# Design review: a minibinder against BrxF

The target is BrxF, a P-loop-containing protein of the BREX-3 system from Desulfotomaculaceae; the sequence used may be one domain of it. BREX systems defend bacteria against phages. The binder is a 64-residue helical minibinder.

Target sequence: MSGNPIYNIKKELAHIGYRRHQLLIICGVEHAKIIQDITRELAIPCINLSLKLSEELLEVPVVQRGRKVNQLVDKIVSESTGEILCFEHIELLFHPQLQQDPMRILENISRNKIIVVSWSGRYANGRLTYAEPEHPEYRVYNELEASVITID

Starting binder sequence: MKIKITPEELKDLIEEIEFMDKDELRKLIKDLKKAMDEDPDNSDYSNYAFLYMVALQKLKELEQ

Both the structures and the verdicts on binding described here were computed; nothing was measured.

## The site

The starting binder was modelled with its third helix, and part of its second, against a mixed surface of the target. One side of that surface is greasy, with target residues L51, L57, L58 and L92. Around it lie acidic residues (E59, E91, E137), histidines (H89, H95, H135) and one prominent positive charge, R65.

Binder helix 3 supplied most of the contacts. Y45 hydrogen-bonded to target N48 and packed against H89 and E91, while S46 and N47 reached E137 and H95. Further along, A49, F50, M53 and L56 covered greasy ground, Q57 hydrogen-bonded to R65, and K60 formed a salt bridge with E59. From helix 2, K33 and M36 rested on target L51.

Each trial below was built on the incumbent, the best design up to that point, and judged against it.

## Trial 1: Q57E

As a result of Q57E, predicted affinity held, and the starting design stayed the incumbent. Binder Q57, on helix 3, had packed against target L58 and hydrogen-bonded to R65. The glutamate formed a salt bridge with R65 instead, but M53 lost its contact with that arginine. The new charge pairing may simply have been offset by what was lost nearby.

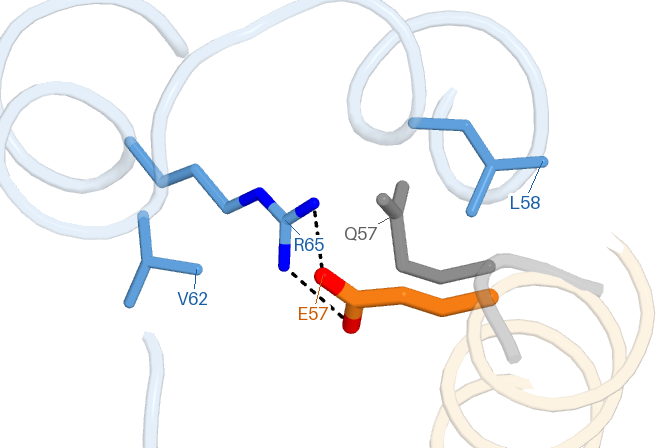
Q57E on the binder, with the old side chain in gray, the new one in orange and target residues L58, V62 and R65 in blue. The close-ups each come from a single predicted structure, whose polar contacts are dashed; a bond that most other predictions lack is treated as absent in the text.

## Trial 2: M53L

Taken on its own, M53L appeared to favor binding in the prediction, and it was carried forward. Binder M53 sat on helix 3 against target S54, L57 and R65. Leucine kept all three contacts and added L58. A compact, greasy side chain probably suits this leucine-lined patch.

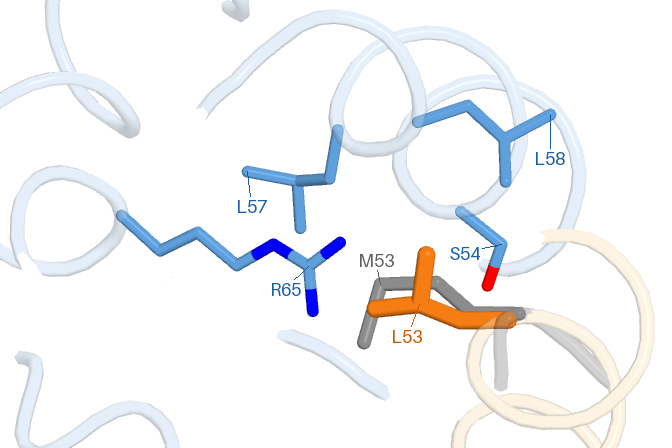
M53L on the binder, beside target residues S54, L57, L58 and R65.

## Trial 3: L10Q + S46I

With L10Q + S46I, the binder was expected to bind the target less avidly, so the M53L design remained the incumbent. L10, on helix 1, had only grazed target H95, and Q10 made no lasting contact. S46 had hydrogen-bonded to target E137 and packed on E91 and H95. I46 covered more surface, including F94, but could not make that hydrogen bond. Contacts from S43 to H135, N47 to H95 and A49 to L92 also disappeared. Losing polar contacts in a polar corner is a likely cause, though the two changes were not separated.

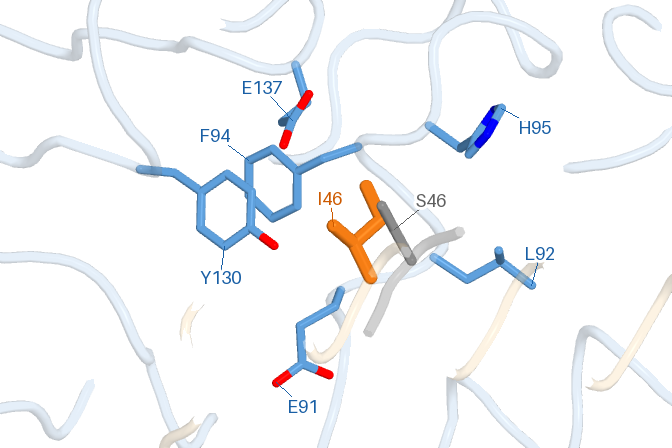
S46I on the binder, with target residues E91, L92, F94, H95, Y130 and E137.

## Trial 4: Y45L + F50M

Once Y45L + F50M was in the sequence, predicted affinity was higher, and the pair became part of the incumbent. Both positions are on helix 3. Y45 gave up its hydrogen bond to target N48 and its packing on S50 and H89, leaving L45 against E91 alone. M50 kept H95 and Q97 but lost L92. Meanwhile, binder M36 and D37 on helix 2 both gained contact with H89, D37 by a hydrogen bond. The smaller residue at 45 may have left H89 free for helix 2. This trial could not say how the gain divided between the two changes.

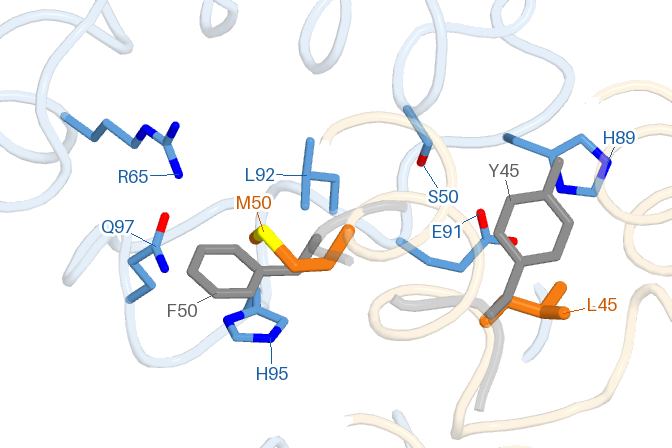
Y45L and F50M on the binder, near target residues S50, R65, H89, E91, L92, H95 and Q97.

## Trial 5: D39A

The change was D39A, and its predicted verdict was strongly destabilizing for binding. The incumbent was kept. D39 lies in the loop between helices 2 and 3 and touched nothing on the target, before or after. The one recorded loss was the hydrogen bond from neighboring D37 to target H89. An indirect effect through the loop is possible, but the contacts do not establish it.

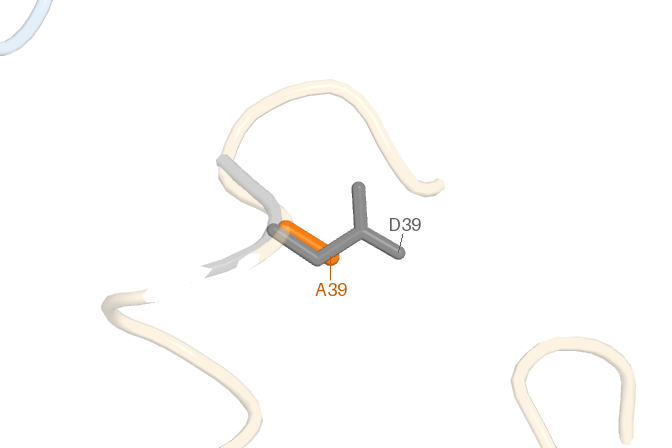
D39A in the binder loop, where no target residue is close enough to be drawn.

## Trial 6: A49S

When A49S was applied to the binder, predicted binding went down sharply, and the incumbent stood. A49, on helix 3, packed on target S50 and L92, and its backbone hydrogen-bonded to S54. Serine kept every one of these contacts, so they do not explain the drop. The added hydroxyl may be poorly tolerated in a tightly packed spot, but that is only an inference.

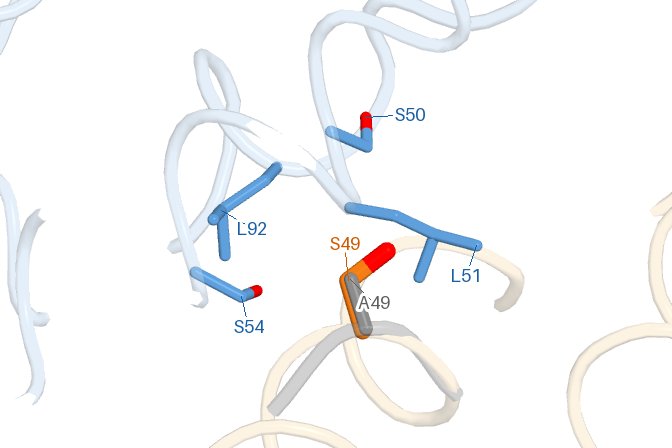
A49S on the binder, with target residues S50, L51, S54 and L92.

## Trial 7: L45H + S46N

As a result of L45H + S46N, predicted affinity decreased greatly, and the incumbent was unchanged. Before the change, L45 packed on target E91, while S46 touched E91 and H95 and hydrogen-bonded to E137. The model could not place the variant reliably, so its new contacts cannot be read. Both replacements are larger and polar, which may fit poorly here, but neither can be blamed separately.

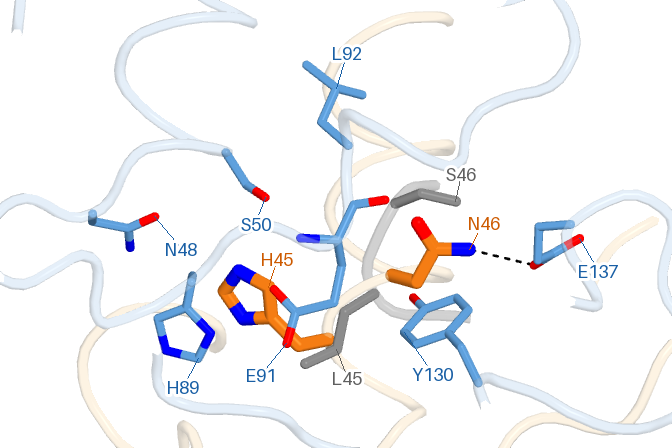
L45H and S46N on the binder, around target residues N48, S50, H89, E91, L92, Y130 and E137.

## Trial 8: L45Y

Taken on its own, L45Y appeared to disfavor binding by a wide margin in the prediction, and L45 was retained. This put back the starting tyrosine while keeping M50. Y45 regained its hydrogen bond to target N48 and its packing on S50 and H89, and Q57 regained R65. However, M36 and D37 lost H89. The tyrosine's bulk probably competes with helix 2 for that histidine. The result also suggests that, with M50 present, leucine at 45 matters to the earlier gain.

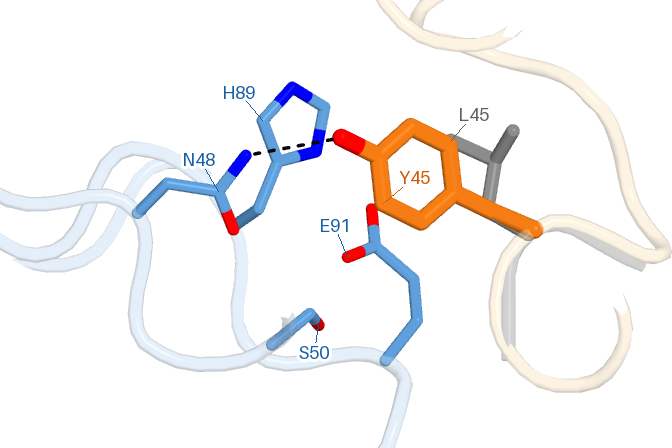
L45Y on the binder, with target residues N48, S50, H89 and E91.

## Trial 9: A49K + L53V

With A49K + L53V, the binder was predicted to bind the target far less avidly, and the incumbent was kept. A49 had packed on target S50 and L92, and L53 on S54, L57 and R65. No dependable placement emerged for the variant, so the fate of those contacts is unknown. A long, charged lysine in place of a small alanine is a plausible problem, while valine offers less greasy surface than leucine. The trial does not separate them.

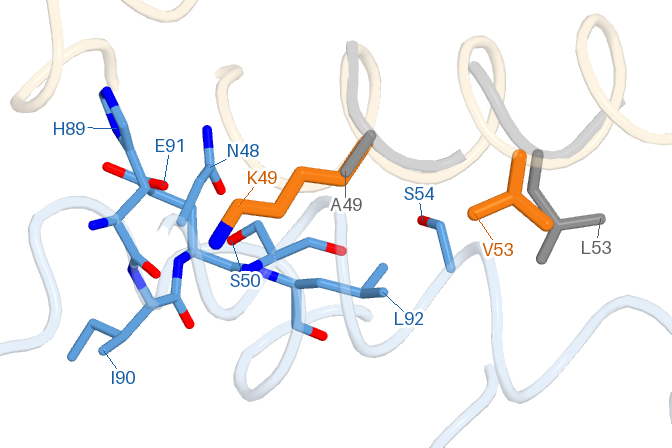
A49K and L53V, with the variant laid onto the earlier design's pose, near target residues N48, S50, S54, H89, I90, E91 and L92.

## Trial 10: L45K + S46D

Once L45K + S46D was in the sequence, predicted affinity was much lower, and the incumbent did not change. On paper, K45 might have paired with target E91, the residue L45 packed on. D46, by contrast, would have put a negative charge near E91 and E137, where repulsion is likely. The modelled complex was too uncertain to show either effect, and the two changes came together.

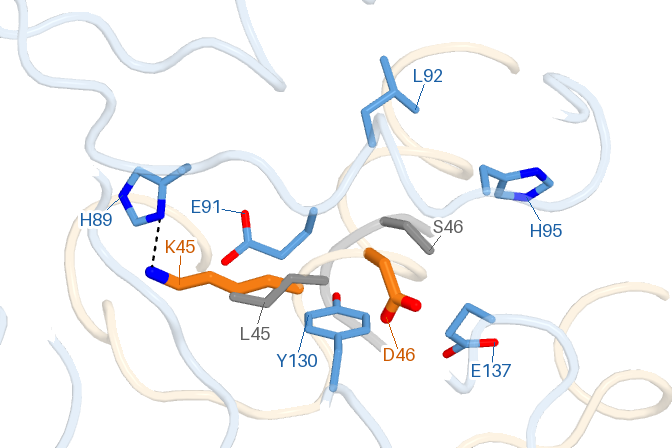
L45K and S46D on the binder, with target residues H89, E91, L92, H95, Y130 and E137.

## Trial 11: K33I + L53K

The change was K33I + L53K, and the predicted verdict was strongly destabilizing for binding, leaving the incumbent in place. K33, on helix 2, had packed on target L51, and L53 had sat among S54, L57 and R65. The prediction gave no pose worth interpreting. A lysine at 53 would bring positive charge toward R65 and into a greasy patch, a likely liability, though K33I may have contributed.

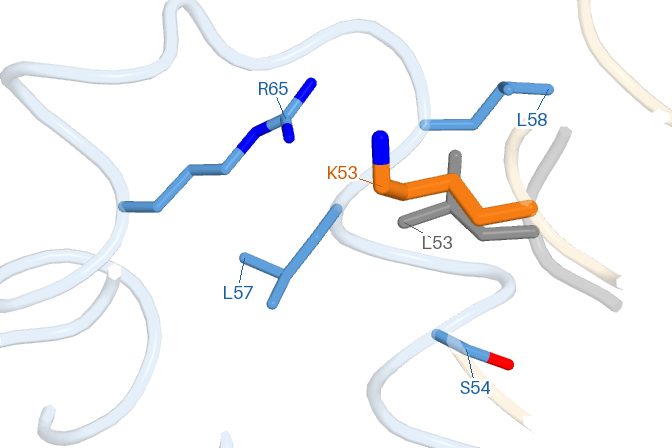
L53K on the binder, with target residues S54, L57, L58 and R65.

## Trial 12: P40V + L45M

When P40V + L45M was applied to the binder, predicted binding went down heavily, and the incumbent was retained. Loop residue P40 had packed on target A32, whereas V40 only brushed H89. M45 kept E91 and added H89, but M36 and D37 lost their own contacts with that histidine. As with tyrosine, a longer side chain at 45 may crowd out helix 2. The loss of P40 could matter as well.

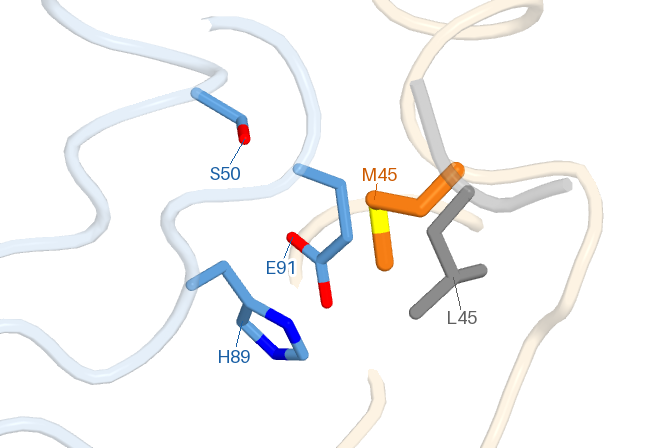
L45M on the binder, with target residues S50, H89 and E91.

## Trial 13: N47E

As a result of N47E, predicted affinity held, and the incumbent was left as it was. N47, on helix 3, hydrogen-bonded to target H95, and E47 did the same. The glutamate also came close to E137, another negative charge. Keeping the H95 bond probably explains most of the tolerance.

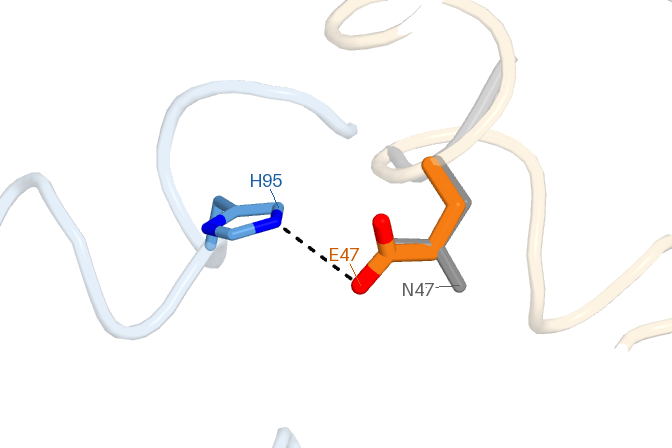
N47E on the binder, beside target residue H95.

## Trial 14: L10F + Y52Q

Taken together, L10F + Y52Q appeared to favor binding in the prediction, and both were carried forward. F10 merely grazed target H95, as L10 had. Y52, on helix 3, had packed on L51, S54 and E55 and hydrogen-bonded to E55, while Q52 scarcely met L51. K33 and M36 also lost L51. In return, the backbone of P40 hydrogen-bonded to S120, L56 packed on L58, and Q57 hydrogen-bonded to R65. These gains may outweigh the losses, but the contacts do not show which change was responsible.

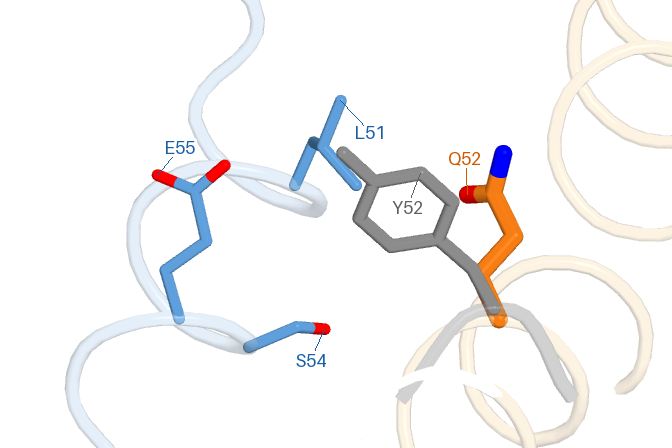
Y52Q on the binder, with target residues L51, S54 and E55.

## Trial 15: S46L + K60E

With S46L + K60E, the binder was expected to bind the target far less avidly, so the incumbent held its place. The binder also settled in a different pose. L46 lost E91 and the hydrogen bond to E137, packing instead on H95, Q97 and L98. K60 had formed a salt bridge with target E59; E60 made no lasting contact. Reversing that charge is a likely cost, but the shifted pose prevents assigning the drop to either change.

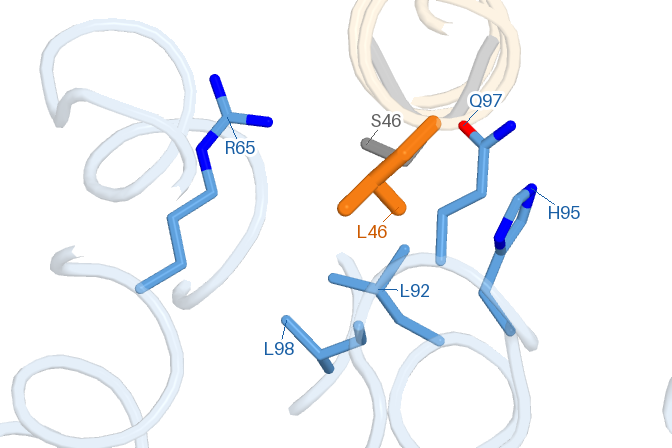
S46L, with the old binder laid onto the new pose, near target residues R65, L92, H95, Q97 and L98.

## Trial 16: L45P + L53M

Once L45P + L53M was in the sequence, predicted affinity was much lower, and the incumbent remained. L45 had packed on target E91, and L53 on S54, L57 and R65. No trustworthy placement was obtained. Proline commonly disrupts helices, so P45 is a reasonable suspect, while M53 restored the starting residue. Their effects were not separated.

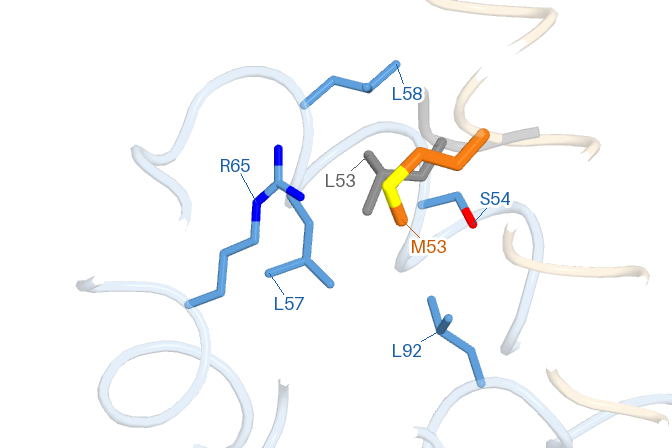
L53M on the binder, with target residues S54, L57, L58, R65 and L92.

## The overall best

The best design was the one reached with L10F + Y52Q. It carries L10F + Y45L + F50M + Y52Q + M53L relative to the start, and its predicted affinity is far higher.

Final binder sequence: MKIKITPEEFKDLIEEIEFMDKDELRKLIKDLKKAMDEDPDNSDLSNYAMLQLVALQKLKELEQ

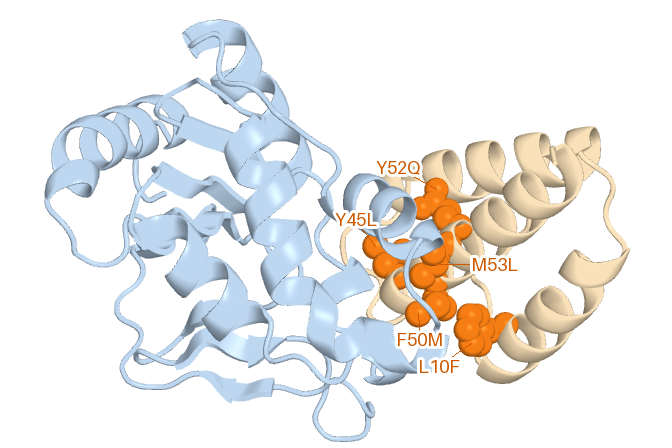
The whole final complex, with the target in pale blue, the binder in pale orange and the side chains that differ from the start as orange spheres.

## What this target wants from a binder

The predictions favor a greasy core on helix 3. Leucine at 53 suits target L57 and its surroundings: it beat methionine directly, and valine, lysine and methionine all did badly later, though always alongside another change. At 49, small alanine is favored against L92. Serine alone was costly, and lysine failed in company.

Position 45 favors leucine, which meets E91 while leaving H89 to M36 and D37 on helix 2. Tyrosine alone was much worse; histidine, lysine, methionine and proline also fell, each in a pair. Methionine at 50 belongs to a successful pair but was never tested alone.

Around this core, polar partners matter. Serine at 46 meets E137, and all four replacements tried there were in losing pairs. Position 47 accepts asparagine or glutamate, both reaching H95. Position 57 accepted glutamine or glutamate opposite R65, at least in the starting design. Lysine at 60 pairs with E59, so a negative charge there looks unwise.

In the loop, D39 is best kept, even though its contacts do not say why, and P40 deserves caution. F10 and Q52 are favored only as a pair. Above all, the predictions advise against bulk at 45 that competes for H89, polar or charged groups at 49 and 53, and judging a change by its number of contacts alone.